# Mutating a nanobody against a bacterial CBS domain-containing protein

The site on this bacterial CBS domain-containing protein poses a mixed chemical problem. A helix presents aliphatic side chains among charged and polar ones, and the adjoining loop combines exposed backbone, hydrophobic patches and carboxylates. A binder has to cover the nonpolar surface without stranding the polar groups around it.

Target sequence: MKTIKQLLKTKSSQIFSVPASTSVLDALHVMMEKNISALLIMESGQLLGIFTERDYARKIILQGKSSADTFLAEVMTGQPITISPDDHIEVCMEIMTNKHIRHLPVVNETGVIGMVSIGDVVKFIIEDQKLTISQLESYISS

Starting nanobody: EVQLVESGGGLVQAGGSLRLSCVASGITIIDHPLAWYRQPPGNERDWVATILDDKTFYADSVKGRFTVSRDNAKNTLYLQMNSLEPEDTATYYCWDYNAGIWGQGTLVTVSS

All structures and outcomes below are predictions from a structural model, and none has been verified by experiment. Residues are numbered sequentially along each chain, with no antibody numbering scheme.

In the starting model, the binder's CDR1 and CDR2 meet the target helix spanning E90 to K99, while CDR3 and the framework reach the target loop spanning Q79 to H88. Each trial is compared with the parent, the best design at that point.

## Trial 1: P33S+K55H+N98R

P33S+K55H+N98R is predicted to be strongly deleterious. In the parent, binder P33 in CDR1 rests on target I95 and K99, binder K55 in CDR2 forms a salt bridge with target E94, and binder N98 in CDR3 touches target I81. The variant cannot be placed reliably on the target. Lost packing, a lost positive charge at 55 or the bulk of arginine could each contribute, and the trial does not separate them.

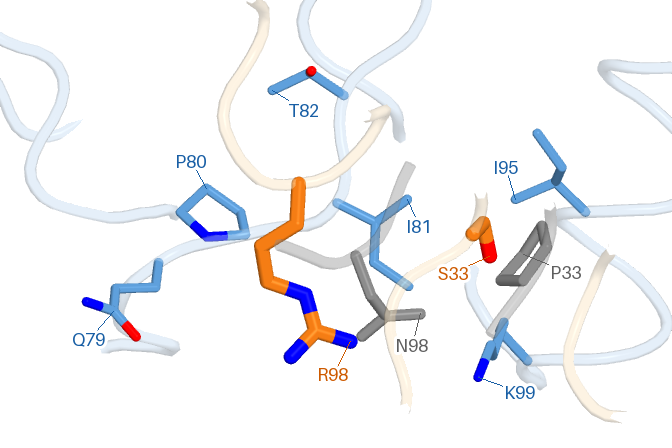
Binder mutations N98R and P33S near target Q79 to T82, I95 and K99, with old side chains in gray, new ones in orange and target residues in blue. Only one of the repeated predictions is pictured each time, with dashes for its possible hydrogen bonds; the text follows the consensus of the predictions, so the two can differ.

## Trial 2: P33E

P33E alone comes out far behind in the prediction. The parent's proline lies against target I95 and K99, whereas the glutamate variant yields no dependable binding mode. Although glutamate could in principle pair with the lysine, it probably brings charge onto a nonpolar patch and gives up the ring's restraint on CDR1.

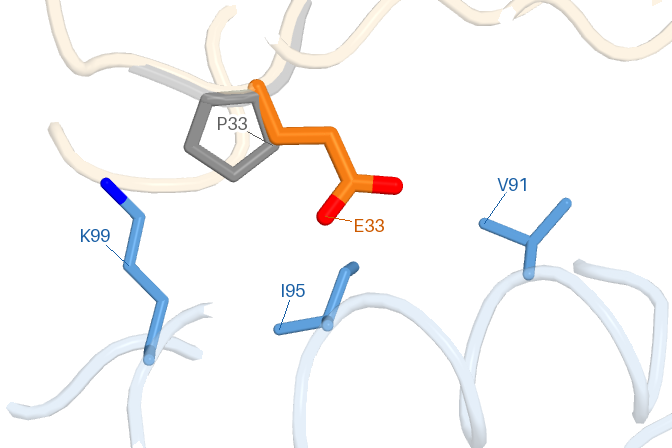
P33E, laid onto the parent's pose, with target V91, I95 and K99.

## Trial 3: D53S

D53S is predicted to be neutral. At this CDR2 position, aspartate and serine both hydrogen-bond to target N98. A small hydroxyl appears to serve the amide about as well as a carboxylate does, and the parent keeps D53.

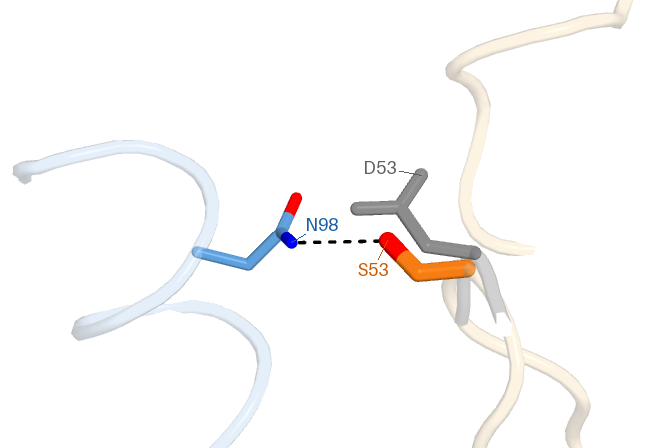
D53S beside target N98.

## Trial 4: L52I

L52I is predicted to be advantageous and becomes the parent. Both residues pack from CDR2 against target E94, I95 and N98, so the contacts do not explain the gain. Isoleucine branches closer to the backbone and may fit the helix surface more snugly.

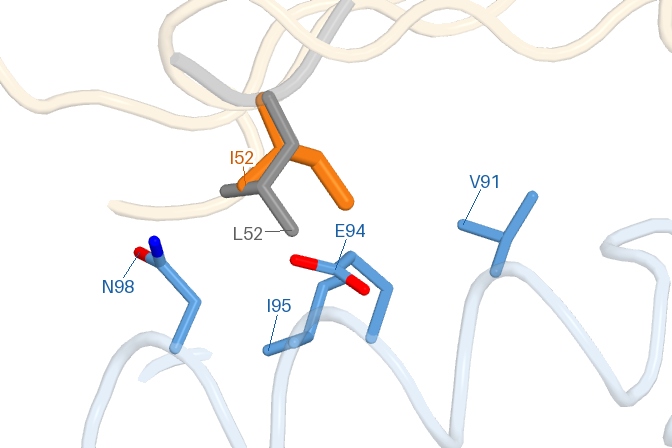
L52I against target V91, E94, I95 and N98.

## Trial 5: I52L+K55R+F57N

The CDR2 combination I52L+K55R+F57N is predicted to be severely damaging. The parent's K55 pairs with target E94, and its F57 covers target E90, V91 and E94, but the variant has no credible pose. The reversal at 52 undoes a predicted gain, and asparagine at 57 offers little nonpolar surface to the valine. Either may matter, though no mutation is isolated here.

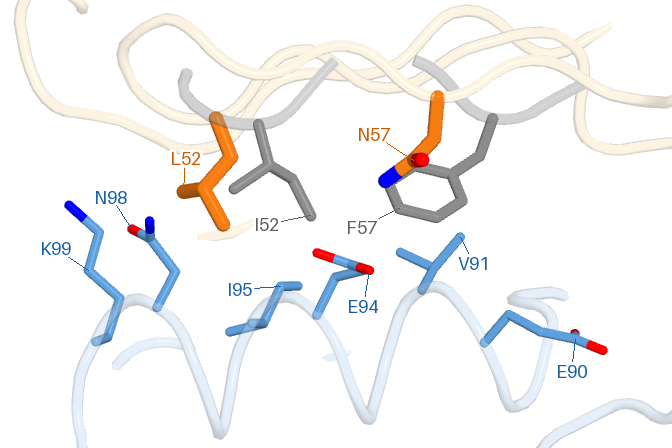
I52L and F57N along target E90, V91, E94, I95, N98 and K99.

## Trial 6: G100P

G100P comes out level with the parent and is not kept. The CDR3 glycine makes no persistent contact, and proline only grazes target T82. The ring seems to be accommodated without finding much to pack against.

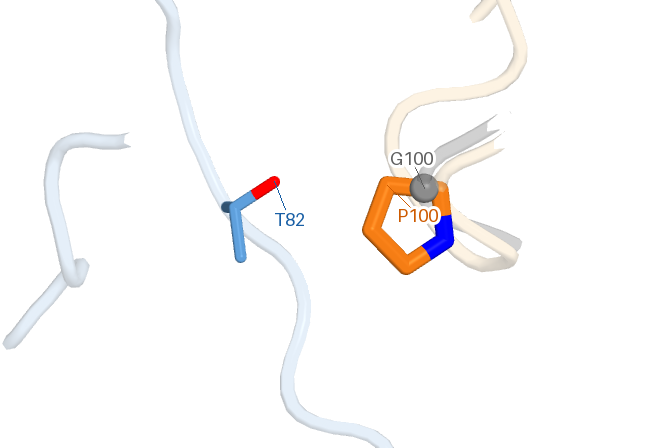
G100P near target T82.

## Trial 7: I30R+F57L+Y97H

I30R+F57L+Y97H is predicted to be beneficial, and all three mutations carry forward. Binder position 30 in CDR1 has no lasting target contact with either residue, and L57 covers the same target E90, V91 and E94 as phenylalanine.

The clearest change is at binder position 97 in CDR3. Histidine gives up tyrosine's hydrogen bond to target D87 and its packing on D87 and V91, while retaining contact with I83 and I95 and a backbone-to-backbone hydrogen bond with T82. It gains further bonds to that threonine, from its ring to the target backbone and from its own backbone to the target side chain. Elsewhere, binder P33 reaches target I81, and binder D53 forms a salt bridge with target K99. Closer pairing with the loop is a plausible cause, but the credit belongs to the combination.

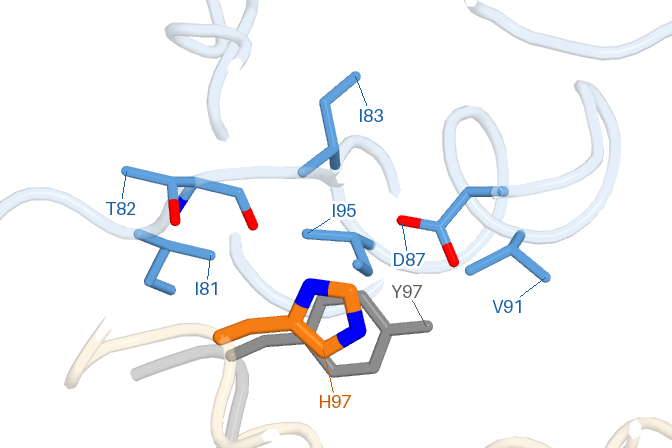
Y97H among target I81, T82, I83, D87, V91 and I95.

## Trial 8: D31F

D31F comes out behind in the prediction and is dropped. This CDR1 residue hydrogen-bonds to target K99 through its backbone, and the bond survives. Phenylalanine gains no packing in return for its exposed ring, and removing a negative charge near the lysine may add to the cost.

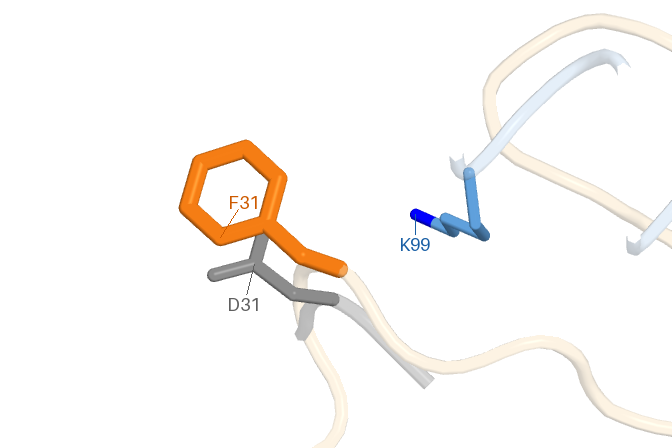
D31F beside target K99.

## Trial 9: G100P

On the current parent, G100P is predicted to be advantageous and is adopted. Glycine only brushes target T82, whereas proline now packs on V107, in a target strand. Binder W95 shifts from V107 to target I83 and S84, and binder L57 loses target E90. The same mutation was neutral in trial 6, which suggests that the intervening mutations position CDR3 so that the ring finds a nonpolar partner.

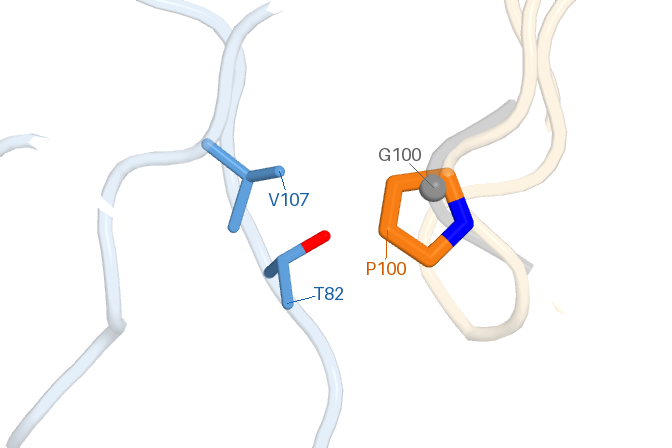
G100P with target T82 and V107.

## Trial 10: L57M

L57M is predicted to be tolerated, with no clear gain, so leucine stays. Methionine keeps the packing on target V91 and E94 and extends to E90, while binder R45 picks up a salt bridge with target D86. Hydrophobic side chains of differing shape appear to cover this patch adequately.

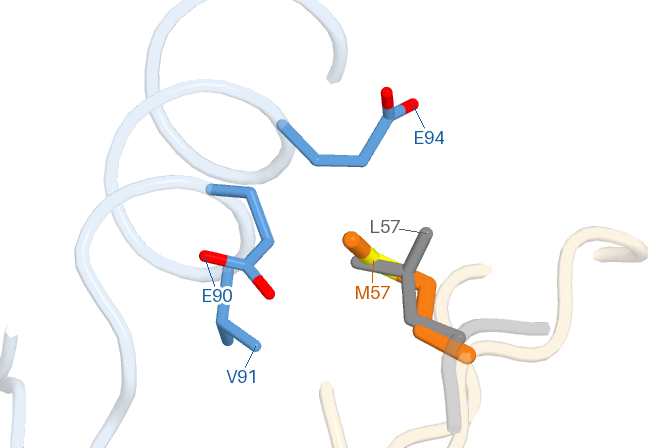
L57M over target E90, V91 and E94.

## Trial 11: D31Q+T50Y+D53T

The prediction puts D31Q+T50Y+D53T far behind the parent. Binder Q31 keeps the backbone bond to target K99. In CDR2, Y50 retains threonine's contact with target V91 and adds packing and a hydrogen bond at D87, while T53 replaces the salt bridge to target K99 with hydrogen bonds to N98 and K99.

Binder H97 and W102 gain hydrogen bonds too, but binder Y37, E44 and W95 lose their contacts with target S84, K5 and I83, respectively. The bulky tyrosine may displace the framework, and losing both aspartates may weaken attraction to target K99. These explanations cannot be told apart.

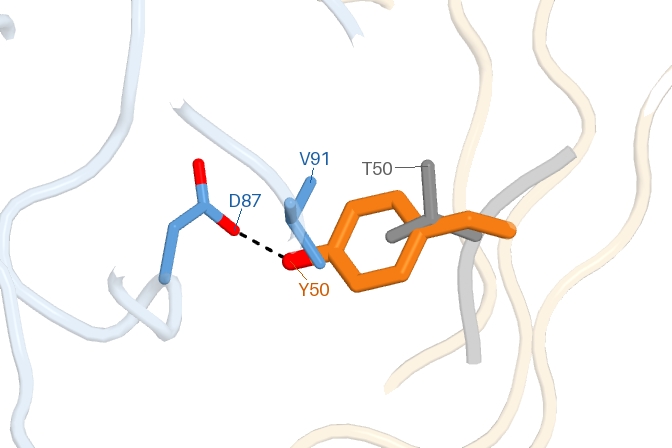
T50Y with target D87 and V91.

## Trial 12: P33T

P33T is predicted to be highly damaging. Proline spans target I81, I95 and K99, but threonine touches only I95. The backbone bond from binder D31 to target K99 disappears, and binder Y37 and W95 slip off target S84 and I83. New contacts from binder W95 to target V107 and binder H97 to target I81 do not compensate. As with glutamate, the likely loss is a rigid, nonpolar ring that seats CDR1.

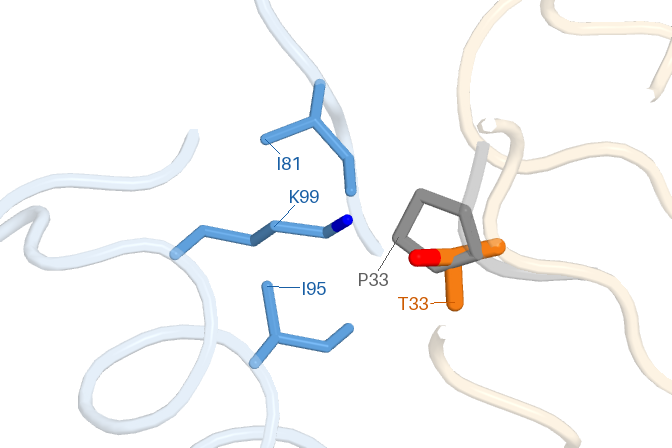
P33T facing target I81, I95 and K99.

## Trial 13: K55R

K55R is neutral in the prediction and is not retained. Arginine, like lysine, lies against target E94 and forms a salt bridge with it, while binder L57 trades target V91 for E90. Either long cation appears suitable, so K55R by itself is unlikely to explain trial 5.

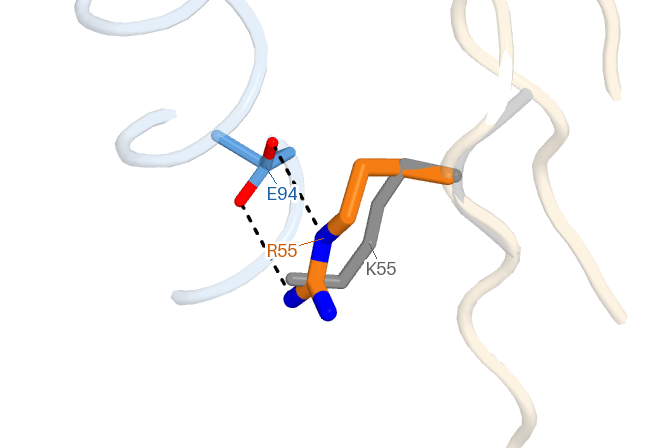
K55R beside target E94.

## Trial 14: H97L

The prediction for H97L is strongly deleterious. The parent's histidine hydrogen-bonds with target T82 and packs on I83 and I95, whereas the leucine variant finds no convincing pose. Tyrosine and histidine both offer a flat ring with a polar group, which suggests that aliphatic packing alone is insufficient here.

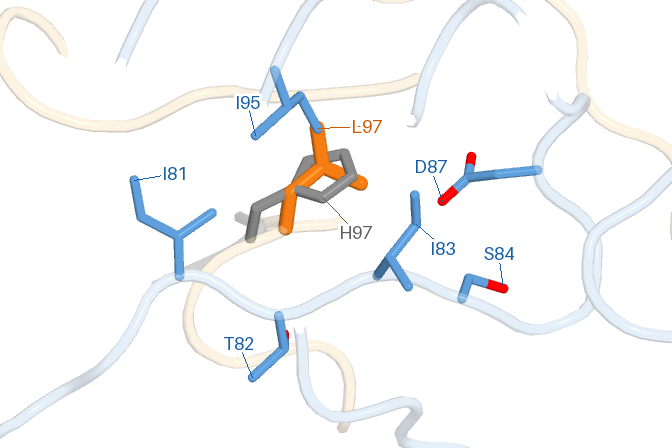
H97L, laid onto the parent's pose, with target I81 to S84, D87 and I95.

## Trial 15: I52F+N98L+P100T

I52F+N98L+P100T is predicted to be deleterious and is not adopted. Binder F52 contacts the same helix residues as isoleucine. Binder L98 stays on target I81 and packs on Q79, but loses asparagine's hydrogen bond to the Q79 backbone. Binder T100 keeps target V107 and adds a hydrogen bond to T82. Meanwhile, binder P33 leaves target I81 and I95, and binder D31 loses its bond to K99. The larger ring at 52 might push CDR1 away, although that remains untested in isolation.

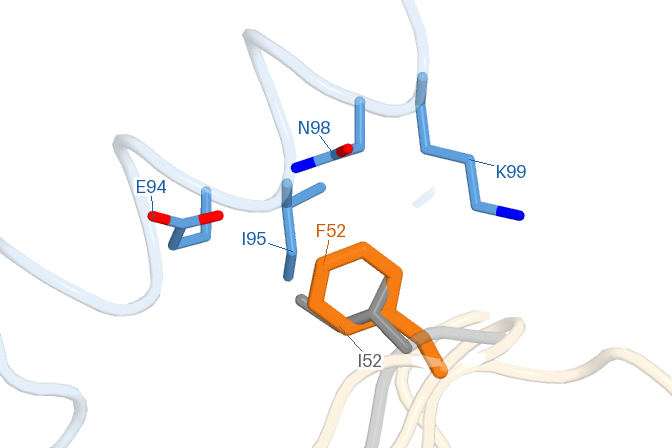
I52F against target E94, I95, N98 and K99.

## The final design

The best design overall is that of trial 9, carrying I30R+L52I+F57L+Y97H+G100P. It comes out far ahead of the starting nanobody in the prediction, with a confidently modelled interface.

Final sequence: EVQLVESGGGLVQAGGSLRLSCVASGITIRDHPLAWYRQPPGNERDWVATIIDDKTLYADSVKGRFTVSRDNAKNTLYLQMNSLEPEDTATYYCWDHNAPIWGQGTLVTVSS

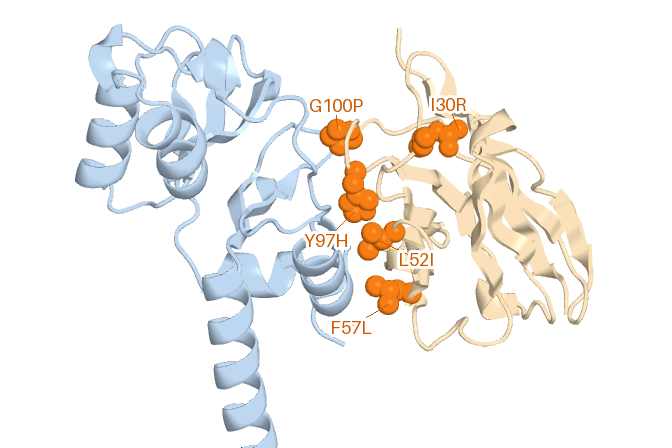
The final complex, with the target in pale blue, the binder in pale orange and side chains that differ from the start as orange spheres.

## What the predictions favor

Along the target helix, the predictions favor nonpolar cover for V91 and I95: proline at binder position 33, isoleucine over leucine at 52, and a hydrophobic residue such as leucine or methionine at 57. Complementary charges line the edge, with lysine or arginine at binder 55 for target E94 and aspartates at 31 and 53 near target K99, although serine was tolerated at 53 in the starting design.

At the target loop, they favor a hydrogen-bonding ring at binder 97, with histidine pairing with T82, and proline at 100 where it can reach target V107. The binder's framework completes the interface, with Y37 on target D87, W47 on H88 and V91, and E44 and R45 paired with K5 and E109.

The clearest changes to avoid are polar or charged replacements for binder P33, leucine at 97 and phenylalanine at 31. Asparagine at 57 and large aromatics at 50 or 52 are suspect, but appear only in combinations. Added contacts bring no predicted benefit when the established packing is lost along the way.